Editing a nanobody against an LSM domain-containing protein

The target is an LSM domain-containing protein: MKLWEYVGKKIKVTCIEGETIQGKCNGYTQELDNEPEIASITIDAGDIDYEIYENEIAKIEIVE

The starting nanobody, numbered sequentially along its chain: EVQLVESGGRLVRTGGSLRLSCAASGFIDSIYYIGWFRQAPGKEREVVAAISMRIHLKWHADFVKGRFTISRDNAKNTVYLQMNSLKPEDTAVYYCAASLILNPHEEGEFAYWGQGTQVTVSS

A model of the two together, with the target as the first chain:
């Protein structure tokens, strides 16, 4: 999944557990900068800033 | 029948750093999330950050973005709050809390609570 391409876009993420997160993707972290070494994105949902790793993502949809 | 014990709260200077720990014990297999809340004198308790105990998902309240980082060590059933660049307005009792539901954000969604640890940030 090319996670870096979502930076700057409003997205809806469906997690493998079934949770959904919606907001503006405002950051990408490559796998070598993470522990475990898995890429992640940050999502600005207003008052809350989420971080989720690629392996926990079932689906991403652009919502704009 | 989940017990949560916070530790690490103390007096620190403005600009300082502090790490809080929340050790979970008892019937912990039912916990989905552990979060940190804080309550300053005369204010309502507010969420600071939360982390899933099952997947790699966490969040922080916007007012601590870039300064506080929640993390976990599942081998020790412990959650941490790393607090950097502390300000006097961060002075509060900090509570850890556990939730049995997915994606909790509000106090009422957390079923188990620790007794709190005092953080005081001096000028």
């Amino acid at each position: 999944m090319k996670l870096w391409e979502y930076v700057g876009k409003k997205i809806k993420v469906t997690c493998i557990e079934g949770e959904t997160i919606q907001g503006k993707c405002n950051g990408y972290t490559q796998e070598l900068d993470n522990e475990p070494e898995i890429a992640s994105i940050t999502i600005d949902a207003g008052d809350i800033d989420y971080e989720i790793y690629e392996n926990e993502i079932a689906k991403i949809e652009i919502v704009e | 029948e989940v017990q949560l014990v916070e530790s690490g709260g103390r007096l620190v200077r403005t600009g300082g750093s502090l790490r809080l720990s929340c050790a979970a014990s008892g019937f912990i297999d039912s916990i989905y999330y552990i979060g940190w809340f804080r309550q300053a004198p005369g204010k309502e308790r507010e969420v600071v950050a939360a982390i899933s105990m099952r997947i790699h998902l966490k969040w922080h309240a916007d007012f601590v973005k870039g300064r506080f980082t929640i993390s976990r060590d599942n081998a020790k059933n412990t959650v941490y709050l790393q607090m950097n660049s502390l300000k006097p307005e961060d002075t509060a009792v900090y509570y850890c809390a556990a939730s049995l539901i997915l994606n909790p954000h509000e106090e009422g969604e957390f079923a188990y609570w620790g007794q709190g640890t005092q953080v005081t940030v001096s000028s």

Every structure and every effect on binding described here comes from computational prediction, not from measurement.

What does R54H/L57I do to the starting design? Both edits lie in the binder's CDR2 loop, where R54 only grazes target E17 and L57 rests against target I21, Y50 and I52.

Result: Predicted binding is reduced, and the pair is dropped. The binder cannot be placed reliably, but isoleucine, which branches nearer the backbone, may fit this hydrophobic patch less well.

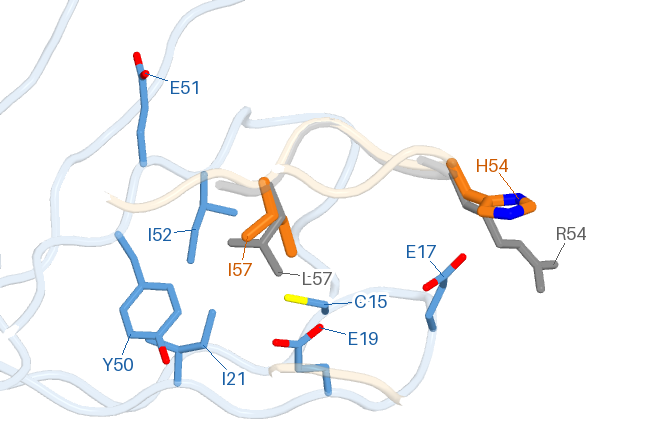
R54H/L57I, with old side chains in gray, new ones in orange and target residues, including E17, I21, Y50 and I52, in blue. Throughout, dashed lines are the polar contacts of just the one model drawn; the text follows the consensus of the predictions, so the two can differ.

How does the starting design respond to N103Q/E109D in CDR3? Binder N103 makes a backbone hydrogen bond to target E19, while binder E109 has no lasting contact.

Result: The variant underperforms in silico and is set aside. Its placement is uncertain, so contacts cannot explain why these small changes in length matter.

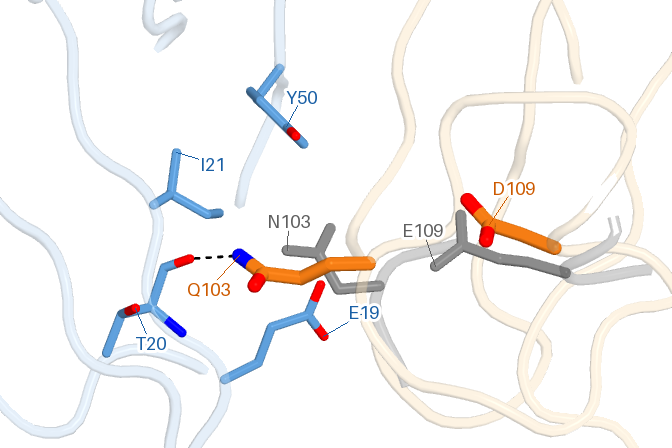
N103Q/E109D near target E19, T20, I21 and Y50.

What follows from R54S/I55F in CDR2? Binder R54 brushes target E17, and binder I55 sits against target E17 and E56.

Result: This step is expected to hurt, so the starting design stays. No dependable complex emerges; the phenyl ring may be too bulky for the space isoleucine fills.

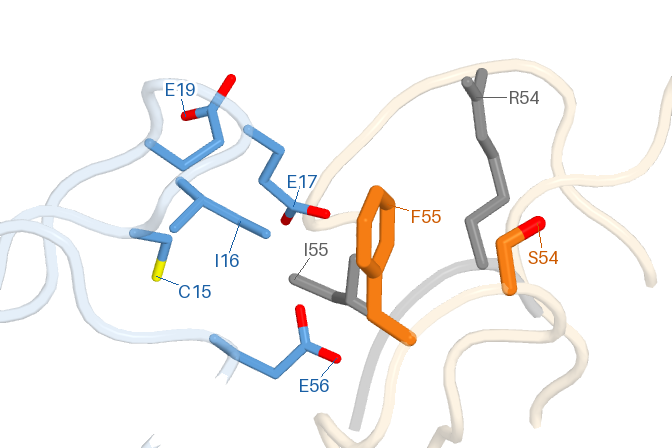
R54S/I55F beside target C15, E17 and E56.

What about H56R/L102N? In CDR2, binder H56 touches target P36, Y53 and E56, pairs its backbone with that of Y53 and hydrogen-bonds to E56. In CDR3, binder L102 leans on target E19.

Result: Predicted binding is reduced, with no clear docking, and neither edit is kept. Arginine complements an acidic surface in charge, but may lack the shape this site needs.

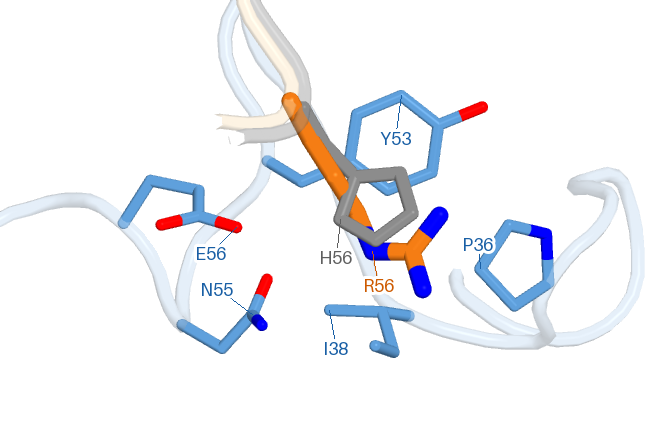
H56R among target P36, Y53 and E56.

What happens with P104G/E106R? Neither of these binder CDR3 residues keeps up a contact with the target.

Result: Predicted binding is greatly improved, and this becomes the best design so far. The new residues also lack steady contacts. Elsewhere, binder I55 gains packing against target C15 and E19, binder H105 leaves target I48, and binder D62 nears the like-charged target D44. These shifts offer no direct explanation. Glycine may let the loop settle differently, and swapping a negative charge for a positive one may suit the acidic target.

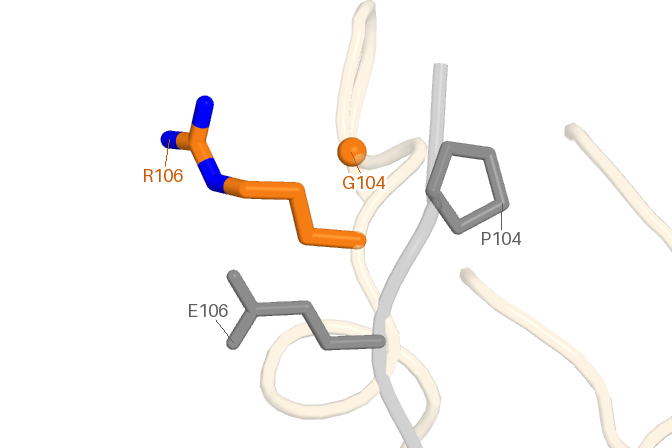
P104G/E106R, with no target residue near enough to draw.

With those edits in place, what does H105M/G108S do? In CDR3, binder H105 lies against target Y50 and hydrogen-bonds to it, while binder G108 has no regular partner on the target.

Result: The variant outperforms the best design so far by a wide margin in silico and replaces it. Binder M105 now rests on target E19, and binder S108 still makes no steady contact. Binder N103 gains a hydrogen bond to the backbone of target G18, while binder L57 loses target Y50. Flexible methionine may cover the nonpolar stem of the glutamate and help seat the loop, though serine could also contribute.

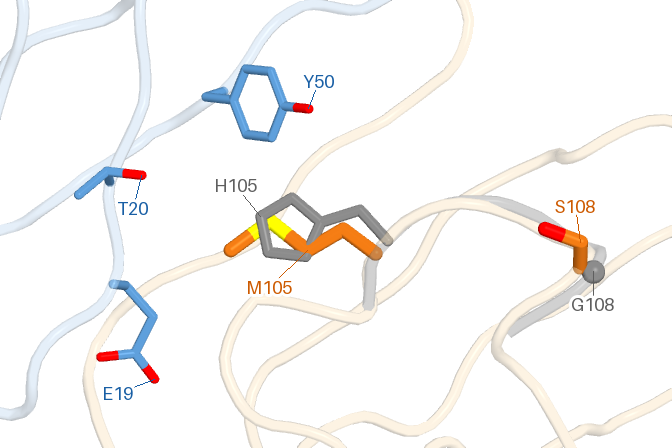
H105M/G108S near target E19, T20 and Y50.

How does this design, now carrying P104G/H105M/E106R/G108S, take Y33W/I55Y? Binder Y33, in CDR1, touches and hydrogen-bonds to target E19. Binder I55 nestles among target C15, E17, E19 and E56.

Result: Predicted binding is sharply reduced, and the edits are discarded. The complex is unresolved, but tryptophan lacks the hydroxyl that probably bonds to the glutamate, and tyrosine may crowd binder position 55.

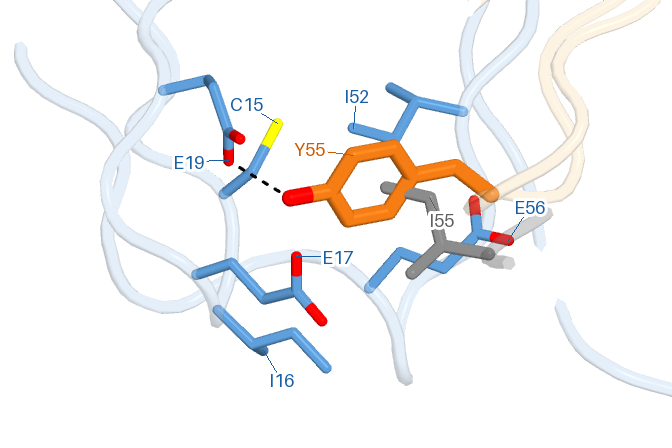
I55Y among target C15, E17, E19 and E56.

What comes of L102P/N103Q? Binder L102 lies against target G18 and E19. Binder N103 touches target E19 and hydrogen-bonds to the backbone on either side, at G18 and T20.

Result: The pair is expected to hurt considerably and is not kept. Binder P102 holds only target E19, and binder Q103 merely skims target E17 to E19. Binder Y32 and M105 pick up target E17 and Y50 respectively, but binder Y33 and I55 lose packing. The longer amide may miss the backbone bonds, and proline may distort the loop.

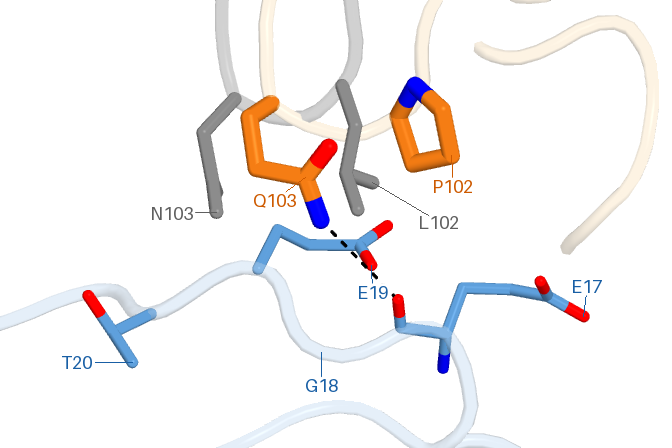
L102P/N103Q beside target E17, G18, E19 and T20.

What if the edits are N103Q/M105H? Binder N103 bonds to the target backbone at G18 and T20, and binder M105, here returned to histidine, covers target E19.

Result: This variant badly underperforms the best design so far in silico. It has no trustworthy placement, though both edits plausibly loosen the hold of CDR3 around target E19.

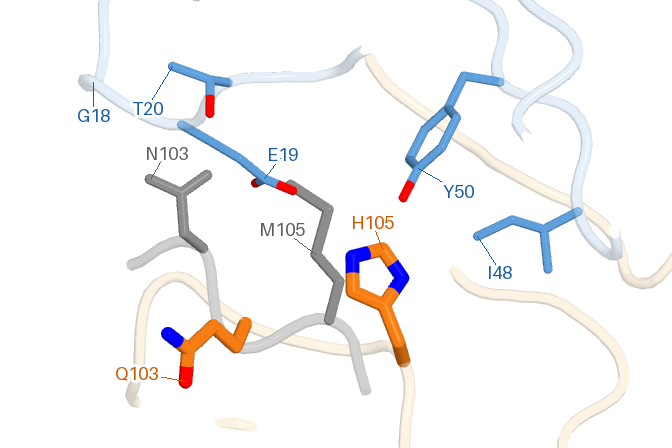
N103Q/M105H near target G18, E19, T20 and Y50.

And how does Y32R/M105H fare? Binder Y32, in CDR1, scarcely reaches target E19, the residue on which binder M105 rests.

Result: Predicted binding is much reduced, even though binder R32 forms a salt bridge with target E19. Binder H105 and L57 return to target Y50, and binder N103 loses its bond to target G18. This reverses the shifts seen with H105M/G108S, suggesting that methionine supports a loop arrangement worth more than the added salt bridge.

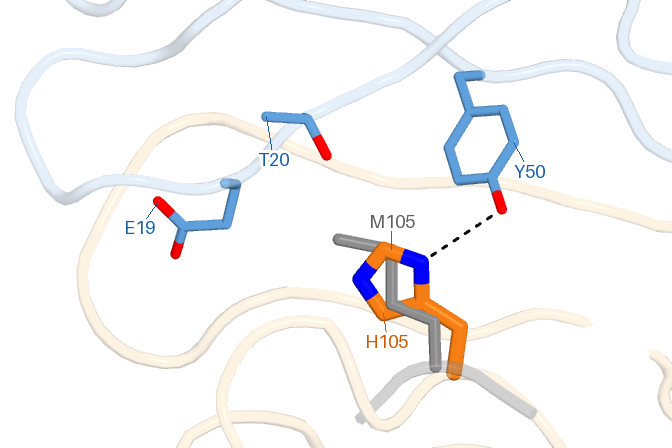
M105H beside target E19, T20 and Y50.

What is the effect of H56Y/L57I? Binder H56 sits against target P36, Y53 and E56, hydrogen-bonding to the latter two. Binder L57 now contacts target E19, I21 and I52.

Result: The step is expected to hurt a great deal. No reliable arrangement is found; a larger ring next to a differently branched side chain may disturb the fit of CDR2.

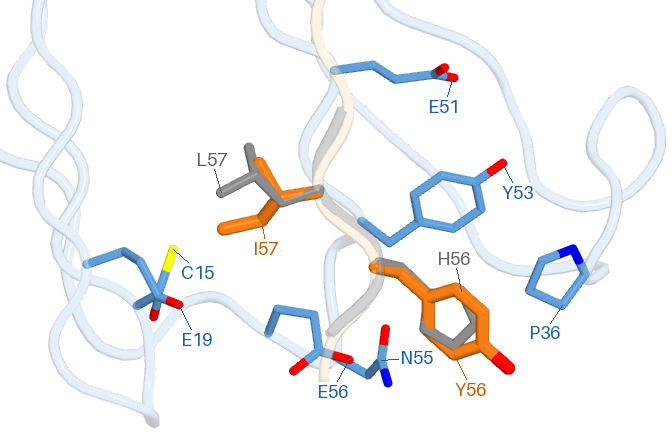
H56Y/L57I near target E19, P36, Y53 and E56.

How do two asparagines, H56N/W59N, compare? Binder H56 touches target P36, Y53 and E56, and binder W59, also in CDR2, covers target I48 and Y50.

Result: They underperform heavily in silico. Binder N56 keeps the backbone bonds but loses target P36 and the side-chain bond to target E56. Binder N59 still reaches both partners, while binder M105 moves from target E19 to Y50. Backbone pairing alone seems insufficient, and asparagine probably buries much less hydrophobic surface than tryptophan.

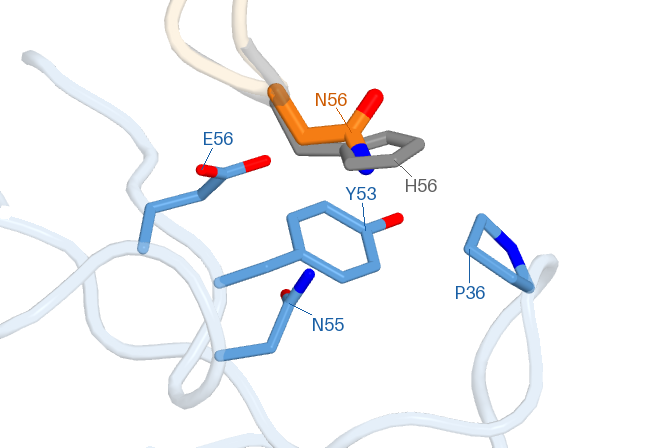
H56N among target P36, Y53 and E56.

Where does I55N/N103S lead? Binder I55 fills the space by target C15, E17, E19 and E56, and binder N103 spans the target backbone from G18 to T20.

Result: Predicted binding is strongly reduced, and the binder's position is uncertain. Asparagine may be too polar to replace isoleucine, and serine too short to make both backbone bonds.

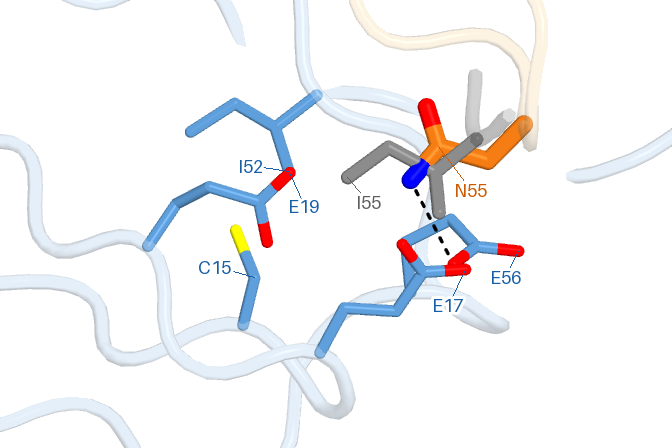
I55N beside target C15, E17, E19 and E56.

What does I55H/W59V change? Binder I55 meets target C15 and the nearby glutamates, while binder W59 lies over target I48 and Y50.

Result: These edits are expected to hurt severely. Without a credible complex, the likeliest inference is lost nonpolar packing, since histidine is more polar than isoleucine and valine far smaller than tryptophan.

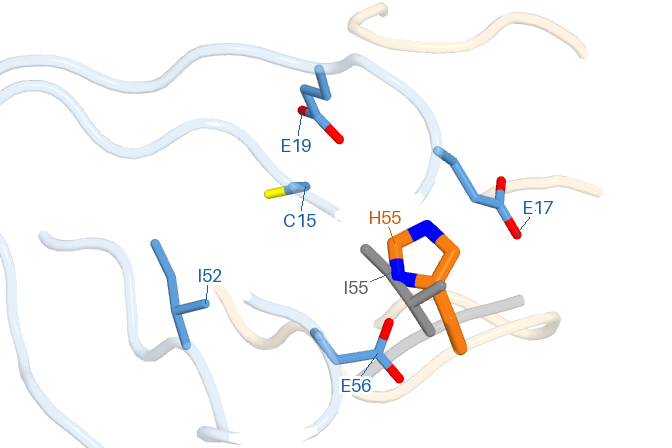
I55H near target C15, E17, E19 and E56.

How does CDR3 respond to L102H/M105D? Binder L102 and M105 both press on target E19, and the leucine also touches target G18.

Result: Predicted binding is greatly reduced. The new contacts cannot be read with confidence, but aspartate would bring a negative charge close to a glutamate, making repulsion plausible.

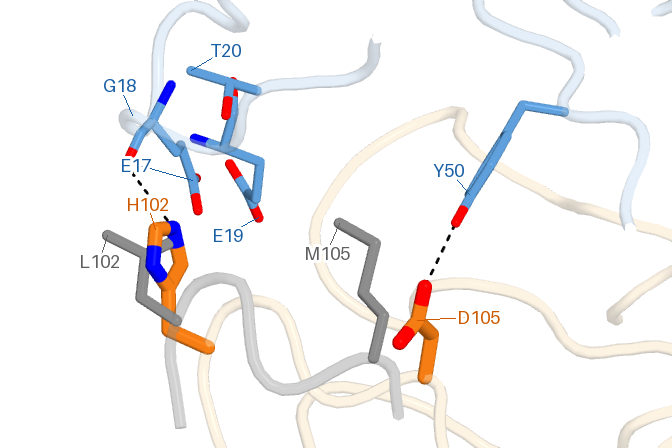
L102H/M105D around target G18, E19 and T20.

What happens with N103Q/F110Y? Binder N103 hydrogen-bonds to the backbone of target G18 and T20, whereas binder F110, further along CDR3, has no stable contact.

Result: The variant underperforms by a large margin in silico. Neither new residue holds the target steadily. Binder I55 and L57 lose target E19, and binder H56 loses a hydrogen bond to target E56. Binder R54 gains target E17, and binder M105 gains target I48 and Y50, apparently without compensating. Glutamine is the likelier cause, as it replaces a direct contact.

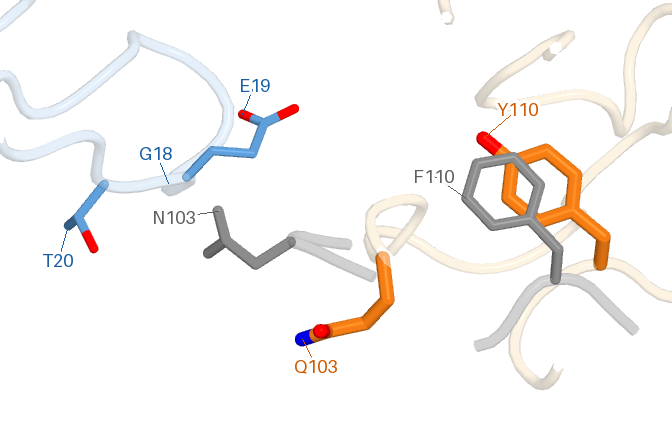
N103Q/F110Y with target G18, E19 and T20.

What should we expect of Y33K/I55F? Binder Y33 hydrogen-bonds to target E19, which binder I55 also touches along with target C15, E17 and E56.

Result: Predicted binding is markedly reduced, with no well-defined docking. Lysine could in principle pair with the glutamate, but losing the tyrosine ring or crowding binder position 55 may outweigh that.

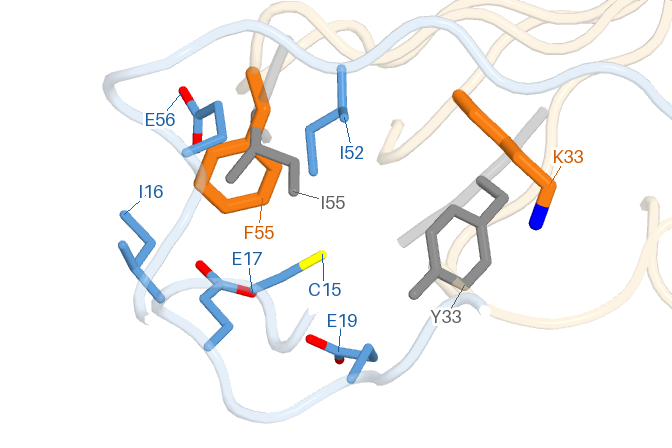
Y33K/I55F near target C15, E17, E19 and E56.

How does I55N/N103K turn out? Binder I55 supplies nonpolar contact around target C15, and binder N103 bonds to the backbone flanking target E19.

Result: The pair is expected to hurt substantially, and the binding geometry is unclear. Lysine probably cannot reproduce the amide's hydrogen bonds, and asparagine may weaken packing at binder position 55.

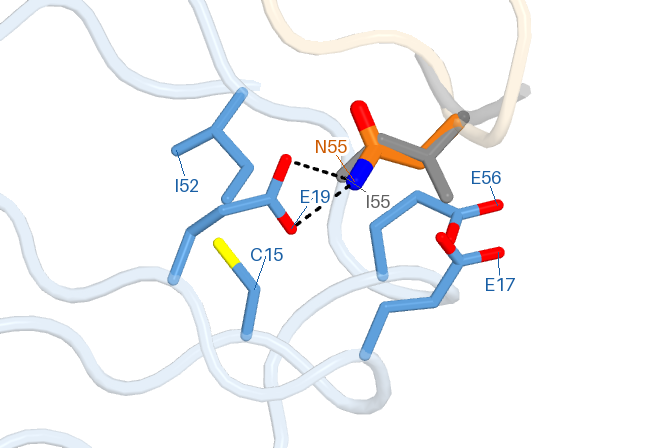
I55N among target C15, E17, E19 and I52.

What about Y33S/H56N? Binder Y33 touches and hydrogen-bonds to target E19, while binder H56 fits against target P36, Y53 and E56.

Result: In silico, this variant far underperforms the best design so far. It yields no convincing complex, perhaps because both edits trade a ring for a smaller polar group with less reach.

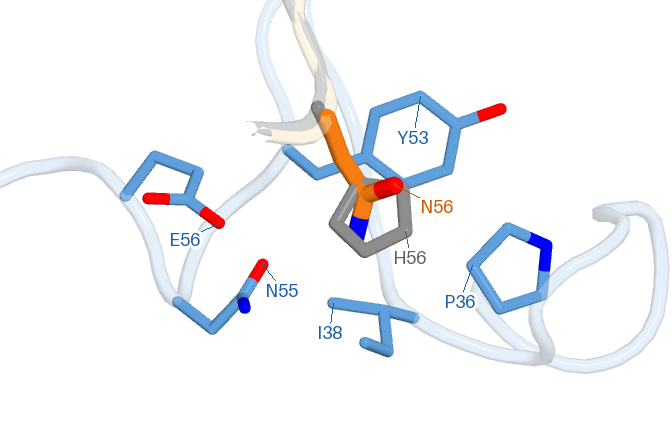
H56N beside target P36, Y53 and E56.

The best design overall carries P104G/H105M/E106R/G108S. Its predicted binding is greatly improved over the start, and its interface is modelled with confidence.

Its sequence is: EVQLVESGGRLVRTGGSLRLSCAASGFIDSIYYIGWFRQAPGKEREVVAAISMRIHLKWHADFVKGRFTISRDNAKNTVYLQMNSLKPEDTAVYYCAASLILNGMRESEFAYWGQGTQVTVSS

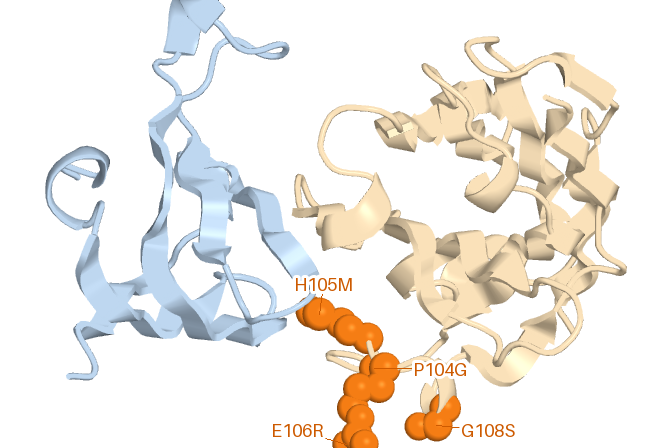
The whole final complex, with the target in pale blue, the binder in pale orange and side chains that differ from the start as orange spheres.

For this target, the predictions favor a binder that pairs with a strand: binder H56, K58, H60 and D62 bond backbone to backbone with target Y53, E51, D49 and D47 respectively, and binder K58 adds a salt bridge to target E51. Along this stretch, the favored binder side chains are a compact nonpolar isoleucine at 55, a histidine that both packs and hydrogen-bonds at 56, leucine at 57 and a broad tryptophan at 59.

They also favor surrounding target E19 with uncharged binder residues: tyrosine at 33 for a hydrogen bond, leucine at 102 and methionine at 105 for packing, and asparagine at 103 to bond to the neighboring backbone. Binder G104, R106 and S108 accompany the predicted gains and may act through loop shape or overall charge.

The predictions argue against rings or polar groups at binder position 55, smaller residues at 59, replacements for binder Y33, H56 or N103, and an acid at 105. Positive residues placed directly in the interface bring no predicted gain in the pairs tried, despite the acidic target. Because every step combines two edits, each single-position preference remains an inference, best supported where it recurs with different partners, as at binder positions 55 and 103.